Redesigning a minibinder against an Odoribacteraceae peptidase A2 domain-containing protein

Target sequence, possibly one domain of the full protein: MRKKNTGPITVPIEKVELEDHSYHILVAVEINGIAGDMIIDTGASVTVADRQLFPRFEEPEEAVKIQSGSITGEIKDVQVMHTESFQIGSIQLQEMCIALIDLDYVNKMYKKHLNRKVIGLLGSDFCIRHGIIIDYPHLTLTISQQD

Starting minibinder, 83 residues: HRRLTRREREYEIVLEAAQERLAKLAKRLGVSAFEVEIIFARGNEFWAAARSVDDGRLYLLQVNLSGDGPDRKVRIFMLDLSQ

The predicted pose of the binder on its target:
Amino acid sequence: MRKKNTGPITVPIEKVELEDHSYHILVAVEINGIAGDMIIDTGASVTVADRQLFPRFEEPEEAVKIQSGSITGEIKDVQVMHTESFQIGSIQLQEMCIALIDLDYVNKMYKKHLNRKVIGLLGSDFCIRHGIIIDYPHLTLTISQQD
Amino acid sequence: HRRLTRREREYEIVLEAAQERLAKLAKRLGVSAFEVEIIFARGNEFWAAARSVDDGRLYLLQVNLSGDGPDRKVRIFMLDLSQ
């Protein structure tokens, strides 16, 4: 399906305090039809989502024949998913690969304060790819590159 | 010897770049080495897991390739999974 918007798009974000002087930025997203908040965390290099919300995962395209060792057997709770759909605010973004990890500890902490579902973290990979601008005075996030 | 396919060469490039980045990390952290394994690949985007041989500390790496041949570039994003 052809995208309708190719220019910069701005969506609202929310600033929250979880601990004294610990502020996080949340943005509403929907991944594969599952709606919730993602924490914008520029201190995290990699975008991740809660594995428990996405039980199905995609197998690698090709077996890695030059790998040796068995790290895969020891980190079975880390999976990578290629999204079927990814919306931020009301804007449909290009599909992307997202690491699936257990975020139960994050969700338990946020449930008390937000009464909302936290589904993942948006990392530096997302921010660089999409030319993200965070406007703290206006609490907005601008997406300069949607593709 | 059989020549490597383009895809096999891409996997070698990714693994080599990940190992180089992890060697720098190992020096900074004072650890002996990391074991590295590519765990997912789609197009030019590769994901690898790394584990410290000393204490089992885990990292997730996203390795992105761009360009071709001598102009190929590699970008790595890394996440510490053990914190």

The binder laid its four strands against a hydrophobic patch formed by target Val46, Ile75, Val78, Val80, Cys97 and Ala99. Around this patch, the target presented His82, acidic Glu61 and Glu62, a loop carrying Ile71, and a helix bearing Asp125. All structures and outcomes here came from computational prediction and assessment of the interface, not from measurement. Each round altered the parent sequence, meaning the best design up to that point, and all substitutions were in the binder.

1. For predicted binding, F40I+F77V was very harmful. Binder Phe40, on the first strand, had rested on target Val80 and Cys97, and binder Phe77, on the fourth, against the target's Asp125 helix. The variant could not be placed reliably, leaving each substitution's share unclear.

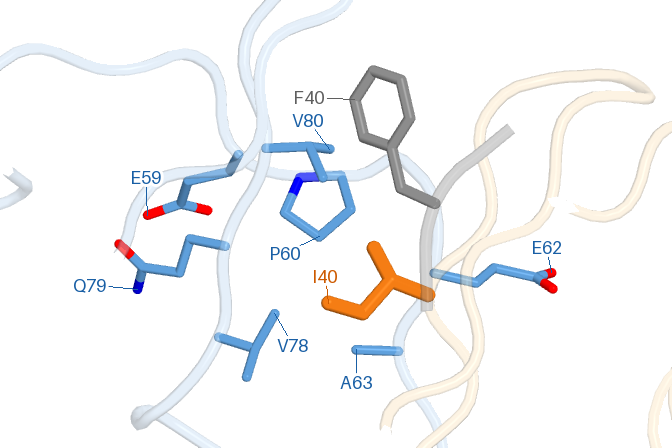
F40I near target Pro60, Val78 and Val80, with the old side chain gray, the new one orange and target residues blue. Here and below, any dashes link polar atoms that lie close in one sampled model; the discussion ignores those that don't recur across predictions.

2. Predicted affinity for the W47S+R75F variant fell sharply. No dependable complex emerged. Binder Trp47, on the second strand, had covered target Val46, Val80, Cys97 and Ala99, whereas binder Arg75 only grazed target Ile128, so losing the large ring was the likelier cause.

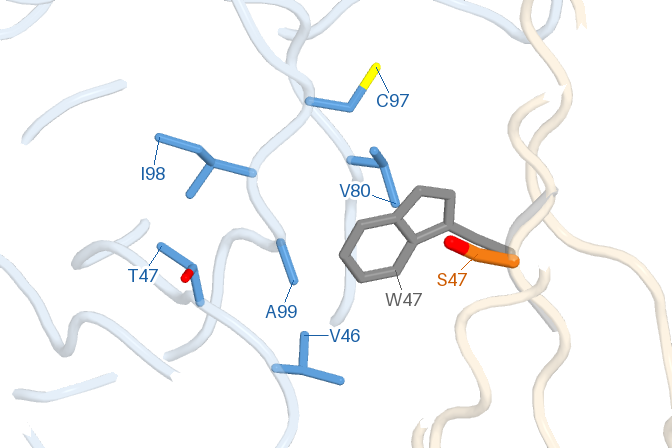
W47S, laid onto the parent's pose, near target Val46, Val80, Cys97 and Ala99.

3. In modelled binding, Y11R+E37K+A49V+L81H was a large step backward from the parent sequence. Binder Tyr11, Glu37 and Ala49 had each met a target isoleucine (Ile66, Ile71 and Ile75, respectively). New charge or bulk may have fitted poorly there, but the variant's position was uncertain.

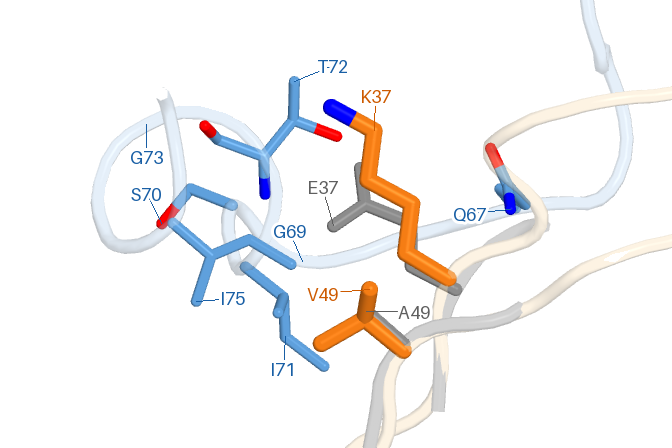
E37K+A49V, laid onto the parent's pose, near target Ile71 and Ile75.

4. R42F+F77I+M78A was strongly detrimental to computed binding. Binder Arg42, on the first strand, had hydrogen-bonded to target His82, which a phenylalanine side chain cannot do. The ring of binder Phe77 was also removed, and without a credible complex neither loss could be singled out.

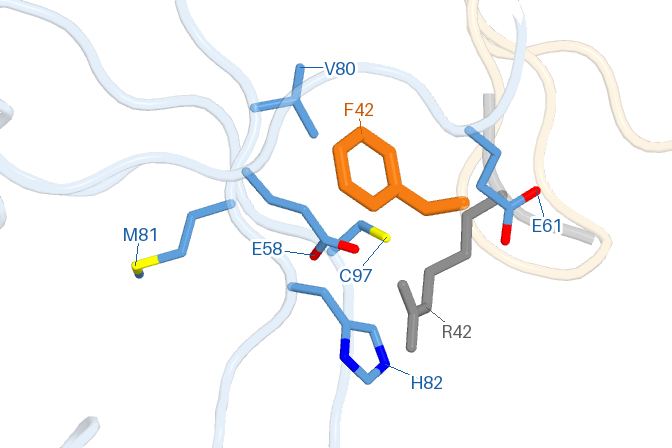
R42F, laid onto the parent's pose, near target Glu61, His82 and Cys97.

5. Expected affinity for E12R+R75N stayed about the same, and the parent sequence was kept. Binder position 12 made no lasting contact with either charge, and position 75 gave up only a glancing touch on target Ile128. Both appeared peripheral.

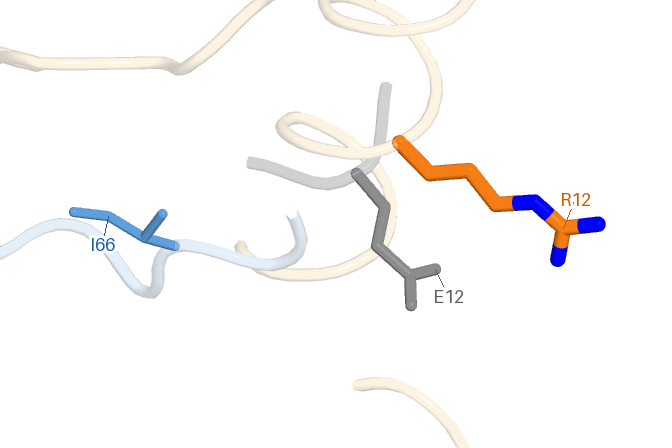
E12R near target Ile66.

6. E37S+F40L+M78F was a step backward in predicted binding. It shortened binder side chains that had met target Ile71, Val80 and Cys97. Binder Met78 had bonded to target Ser45 through its backbone, and the variant's uncertain placement left the loss unexplained.

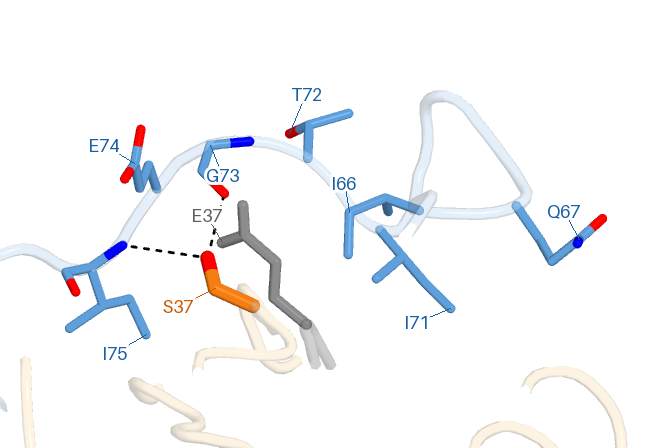
E37S near target Gln67, Ile71 and Ile75.

7. For modelled binding, E12R+L81R was very harmful. No reliable arrangement was found. Since E12R had been tolerated in round 5, suspicion fell on L81R, which put a charge in a binder loop beside hydrophobic target Val78 and Ile101.

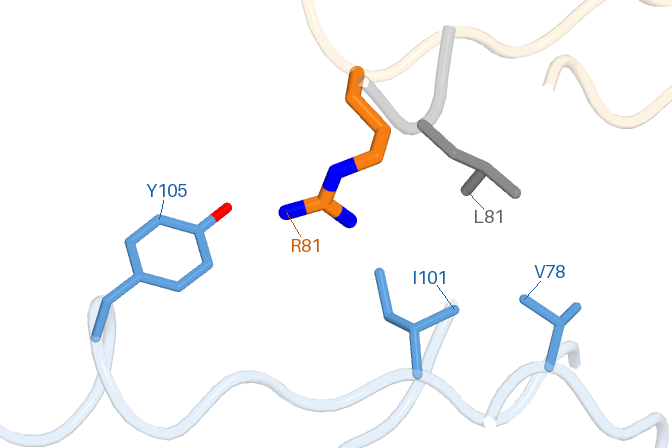
L81R, laid onto the parent's pose, near target Val78, Ile101 and Tyr105.

8. Predicted affinity for E12D+I39V went down. Binder Ile39, on the first strand, had leaned on target Val78, and valine may have been too short to do so. The variant's binding mode remained too doubtful to confirm this.

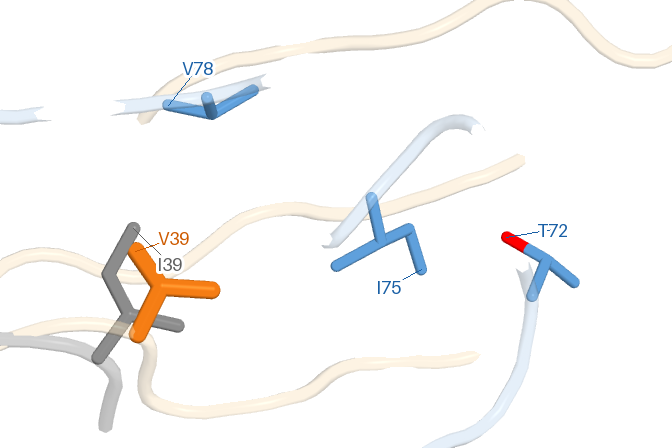
I39V near target Thr72, Ile75 and Val78.

9. In computed binding, E12M+R42A+Q62D+M78L fell far behind the parent sequence. The complex was unresolved, but there were two plausible causes. Binder Ala42 could not keep the bond to target His82, and binder Asp62 brought negative charge to a position that had hydrogen-bonded to target Asp125.

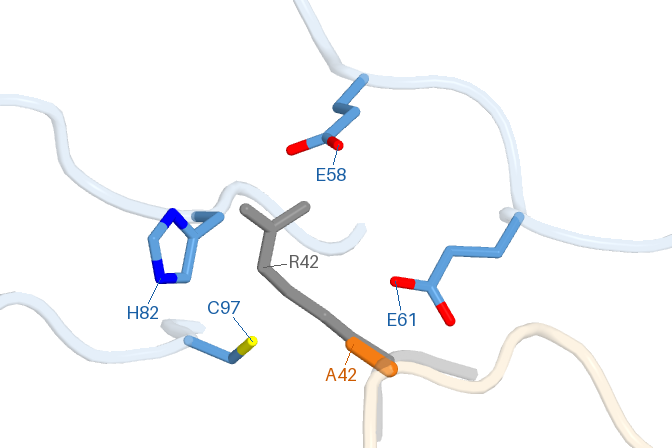
R42A, laid onto the parent's pose, near target Glu61, His82 and Cys97.

10. For predicted binding, E37Q+L58Q was beneficial, and the variant became the parent sequence. Binder position 37, on the first strand, traded target Ile71 for Lys65 and Gln67, while position 58, on the third, loosened its contact with target Ile75. Binder Gln19 gained a hydrogen bond to target Ser68, and binder Gly43 lost one to target Glu61. A neutral amide at 37 may have suited the target loop better than an acid, though neither substitution was tested alone.

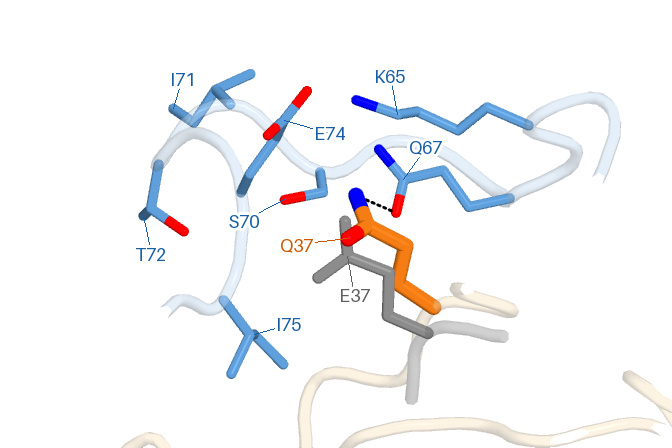
E37Q near target Lys65, Gln67 and Ile71.

11. Modelled affinity for Q37E+R75H+M78F declined. The restored binder Glu37 only skimmed target Ser68, Gly69 and Ile71. Binder His75 made no stable contact and Phe78 kept the backbone bond to target Ser45, so the reversal at 37 seemed the likeliest cause.

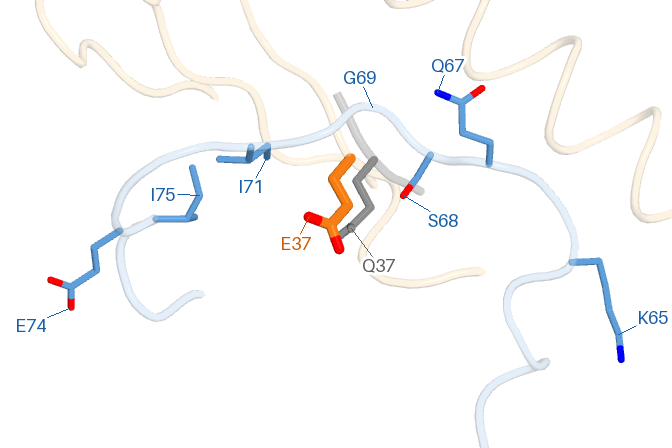
Q37E near target Lys65, Gln67, Ser68 and Ile71.

12. Q37E+F40E was a step down from the parent sequence in expected binding. Binder Glu37 again made only faint contact, and binder Gln19 lost its bond to target Ser68. Binder Glu40 kept target Val80 but lost Pro60, and its charge probably suited that nonpolar surface poorly.

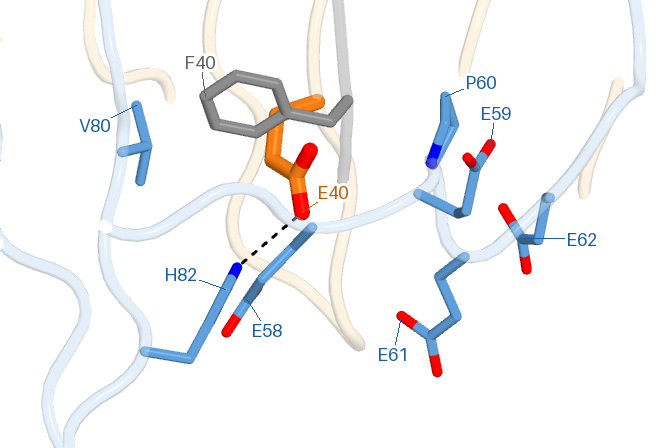
F40E near target Pro60, Glu62 and Val80.

13. For computed binding, Q37K+L81E was severely damaging. No trustworthy placement emerged. Binder Lys37 might have repelled target Lys65, while binder Glu81 placed a charge beside target Val78, as arginine had in round 7.

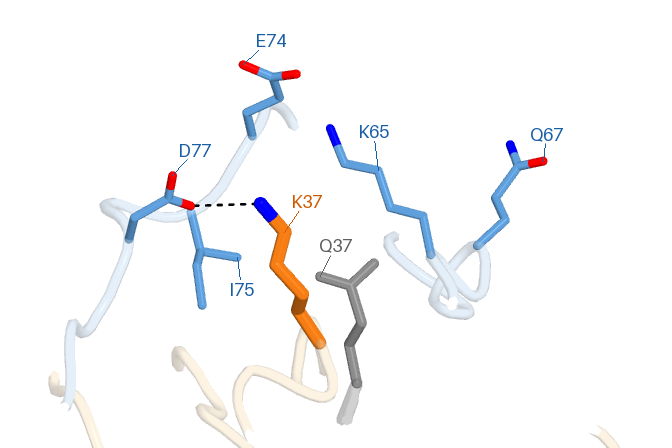
Q37K near target Lys65, Gln67 and Glu74.

14. Predicted affinity for Y11A+V36A+R75Q went up, and all three entered the parent sequence. On the binder helix, Ala11 kept contact with target Ile66 but lost the tyrosine's hydrogen bond and packing with target Val64. Binder Ala36 and Gln75 touched the target only lightly. Binder Gln37 gained contact with target Ile71, while binder Gln19 lost its bond to target Ser68. These contacts did not clearly explain the gain.

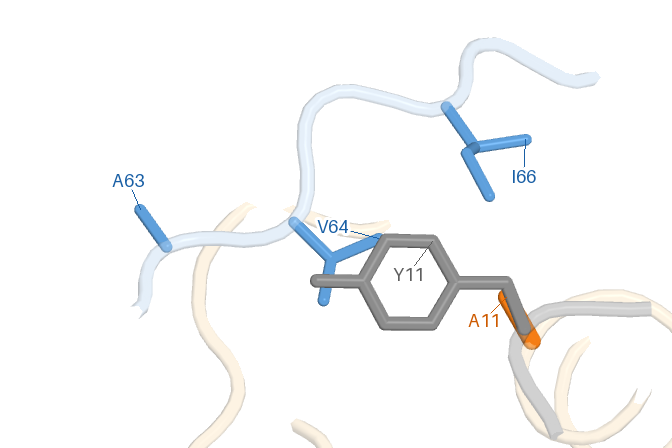
Y11A near target Ala63, Val64 and Ile66.

15. In modelled binding, A11E+L15D+F77M+L81I was a major setback. Binder Asp15, on the helix, lost the leucine's contact with target Ser68, binder Met77 no longer reached target Ile128, and binder Glu35 lost its bond to target Thr72. These losses apparently outweighed a new backbone bond from binder Ile81 to target Lys76.

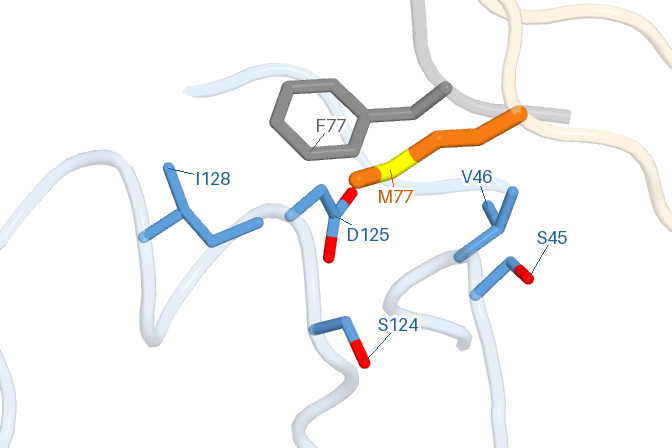
F77M near target Ser45, Ser124, Asp125 and Ile128.

16. E35Y+R42M was very harmful to predicted binding. Both first-strand binder residues had made hydrogen bonds, Glu35 to the backbone of target Thr72 and Arg42 to target His82. Replacing these polar anchors may explain why the variant could not be positioned with confidence.

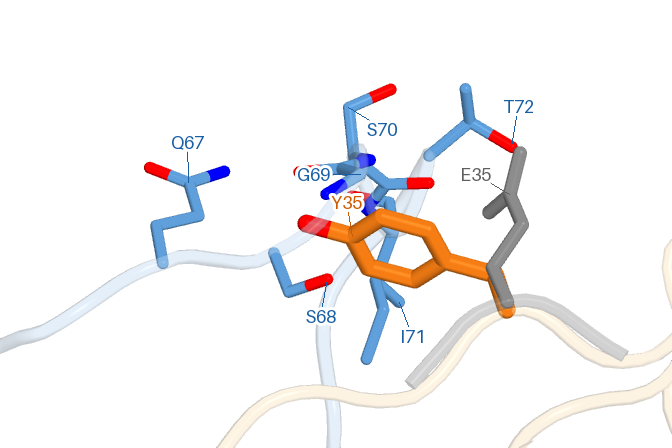
E35Y, laid onto the parent's pose, near target Ser70, Ile71 and Thr72.

17. Computed affinity for Q58V+L81F dropped. Binder Gln58 had hydrogen-bonded to the backbone of target Glu74 and sat against target Ile75, whereas valine merely brushed the surface. Binder Phe81 spread across target Asp77, Val78 and Ile101, seemingly without compensating.

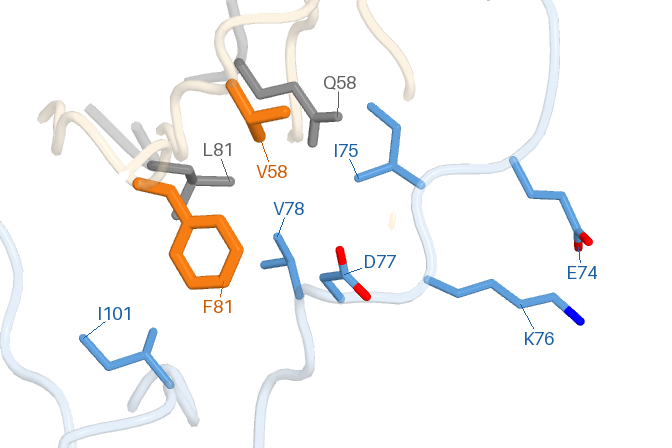
Q58V+L81F near target Glu74, Ile75, Val78 and Ile101.

18. In predicted binding, E12Q+F40A+Q62K+N64I was a large improvement and became the parent sequence. On the binder's third strand, Lys62 turned a hydrogen bond with target Asp125 into a salt bridge and also lay against target Val46. Charge pairing was a plausible cause, consistent with the poor result of the Asp62 variant in round 9, but it was not isolated. Binder Ala40 retained only target Val80, and binder positions 12 and 64 made no persistent contact. Elsewhere, binder Arg7 paired with target Glu62 and binder Leu81 reached target Ile101, while binder Trp47 and Met78 lost contacts.

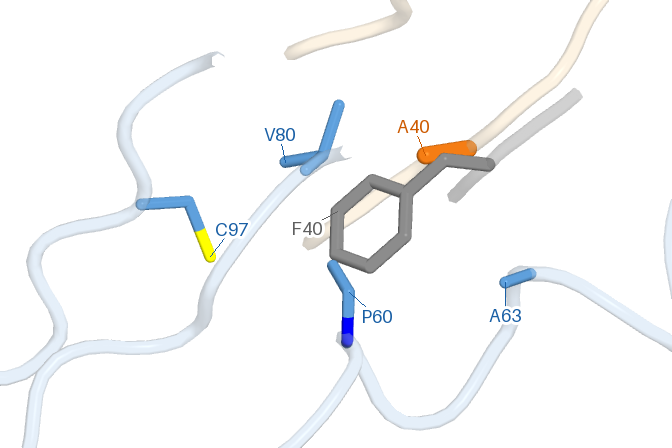
F40A near target Pro60, Val80 and Cys97.

19. For modelled binding, I38L+L60M was very harmful. Binder Ile38 had shared a backbone-to-backbone hydrogen bond with target Ser68, whereas leucine met target Ala63 instead. Binder Met60 exchanged target Val46 for Ala99, and binder Leu15 and Glu35 lost contacts with the target loop. Beta-branched isoleucine, which favors strands, may have helped align the binder with that loop.

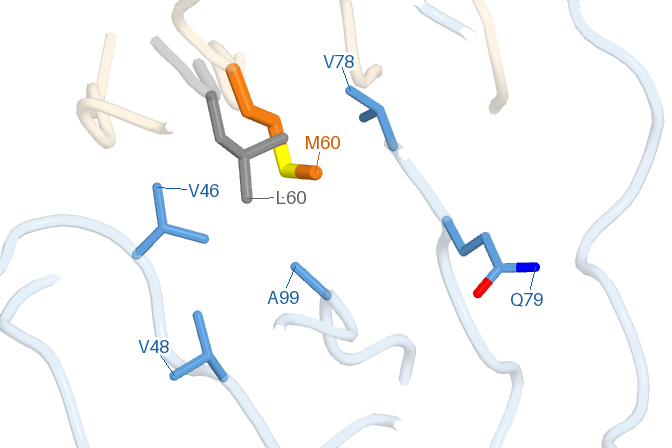
L60M near target Val46, Val78 and Ala99.

The best design came from round 18 and carried Y11A+E12Q+V36A+E37Q+F40A+L58Q+Q62K+N64I+R75Q. It was predicted to bind far better than the start, with a confidently modelled interface.

Its sequence: HRRLTRREREAQIVLEAAQERLAKLAKRLGVSAFEAQIIAARGNEFWAAARSVDDGRQYLLKVILSGDGPDRKVQIFMLDLSQ

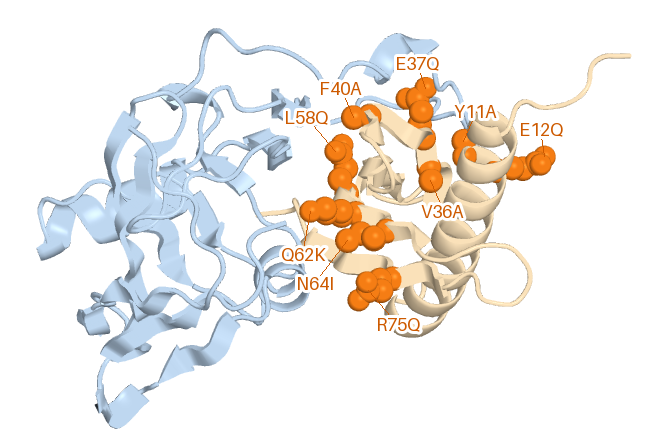
The whole final complex, with the target pale blue, the binder pale orange and side chains that differ from the start as orange spheres.

The predictions favored a hydrophobic binder face: Trp47 on target Val80 and Cys97, Phe77 against the target helix at Ile128, and leucines at 60, 79 and 81 over target Val46, Val48, Val78 and Ile101. Alanine sufficed at binder positions 11 and 40.

Around that face, they favored matched polar partners, with binder Lys62 at target Asp125, binder Arg42 at target His82 and Glu95, and binder Arg7 at target Glu62. The target loop from Ser68 to Lys76 was held by the backbones of binder Ala36 and Ile38, hydrogen bonds from binder Glu35 and Gln58, and a neutral binder Gln37.

The predictions disfavored variants that replaced binder Arg42, Trp47 or Phe77, put a charge at 37 or 81, or placed an acid at 15, 40 or 62. Because every round combined substitutions, these preferences for single positions remained inferences.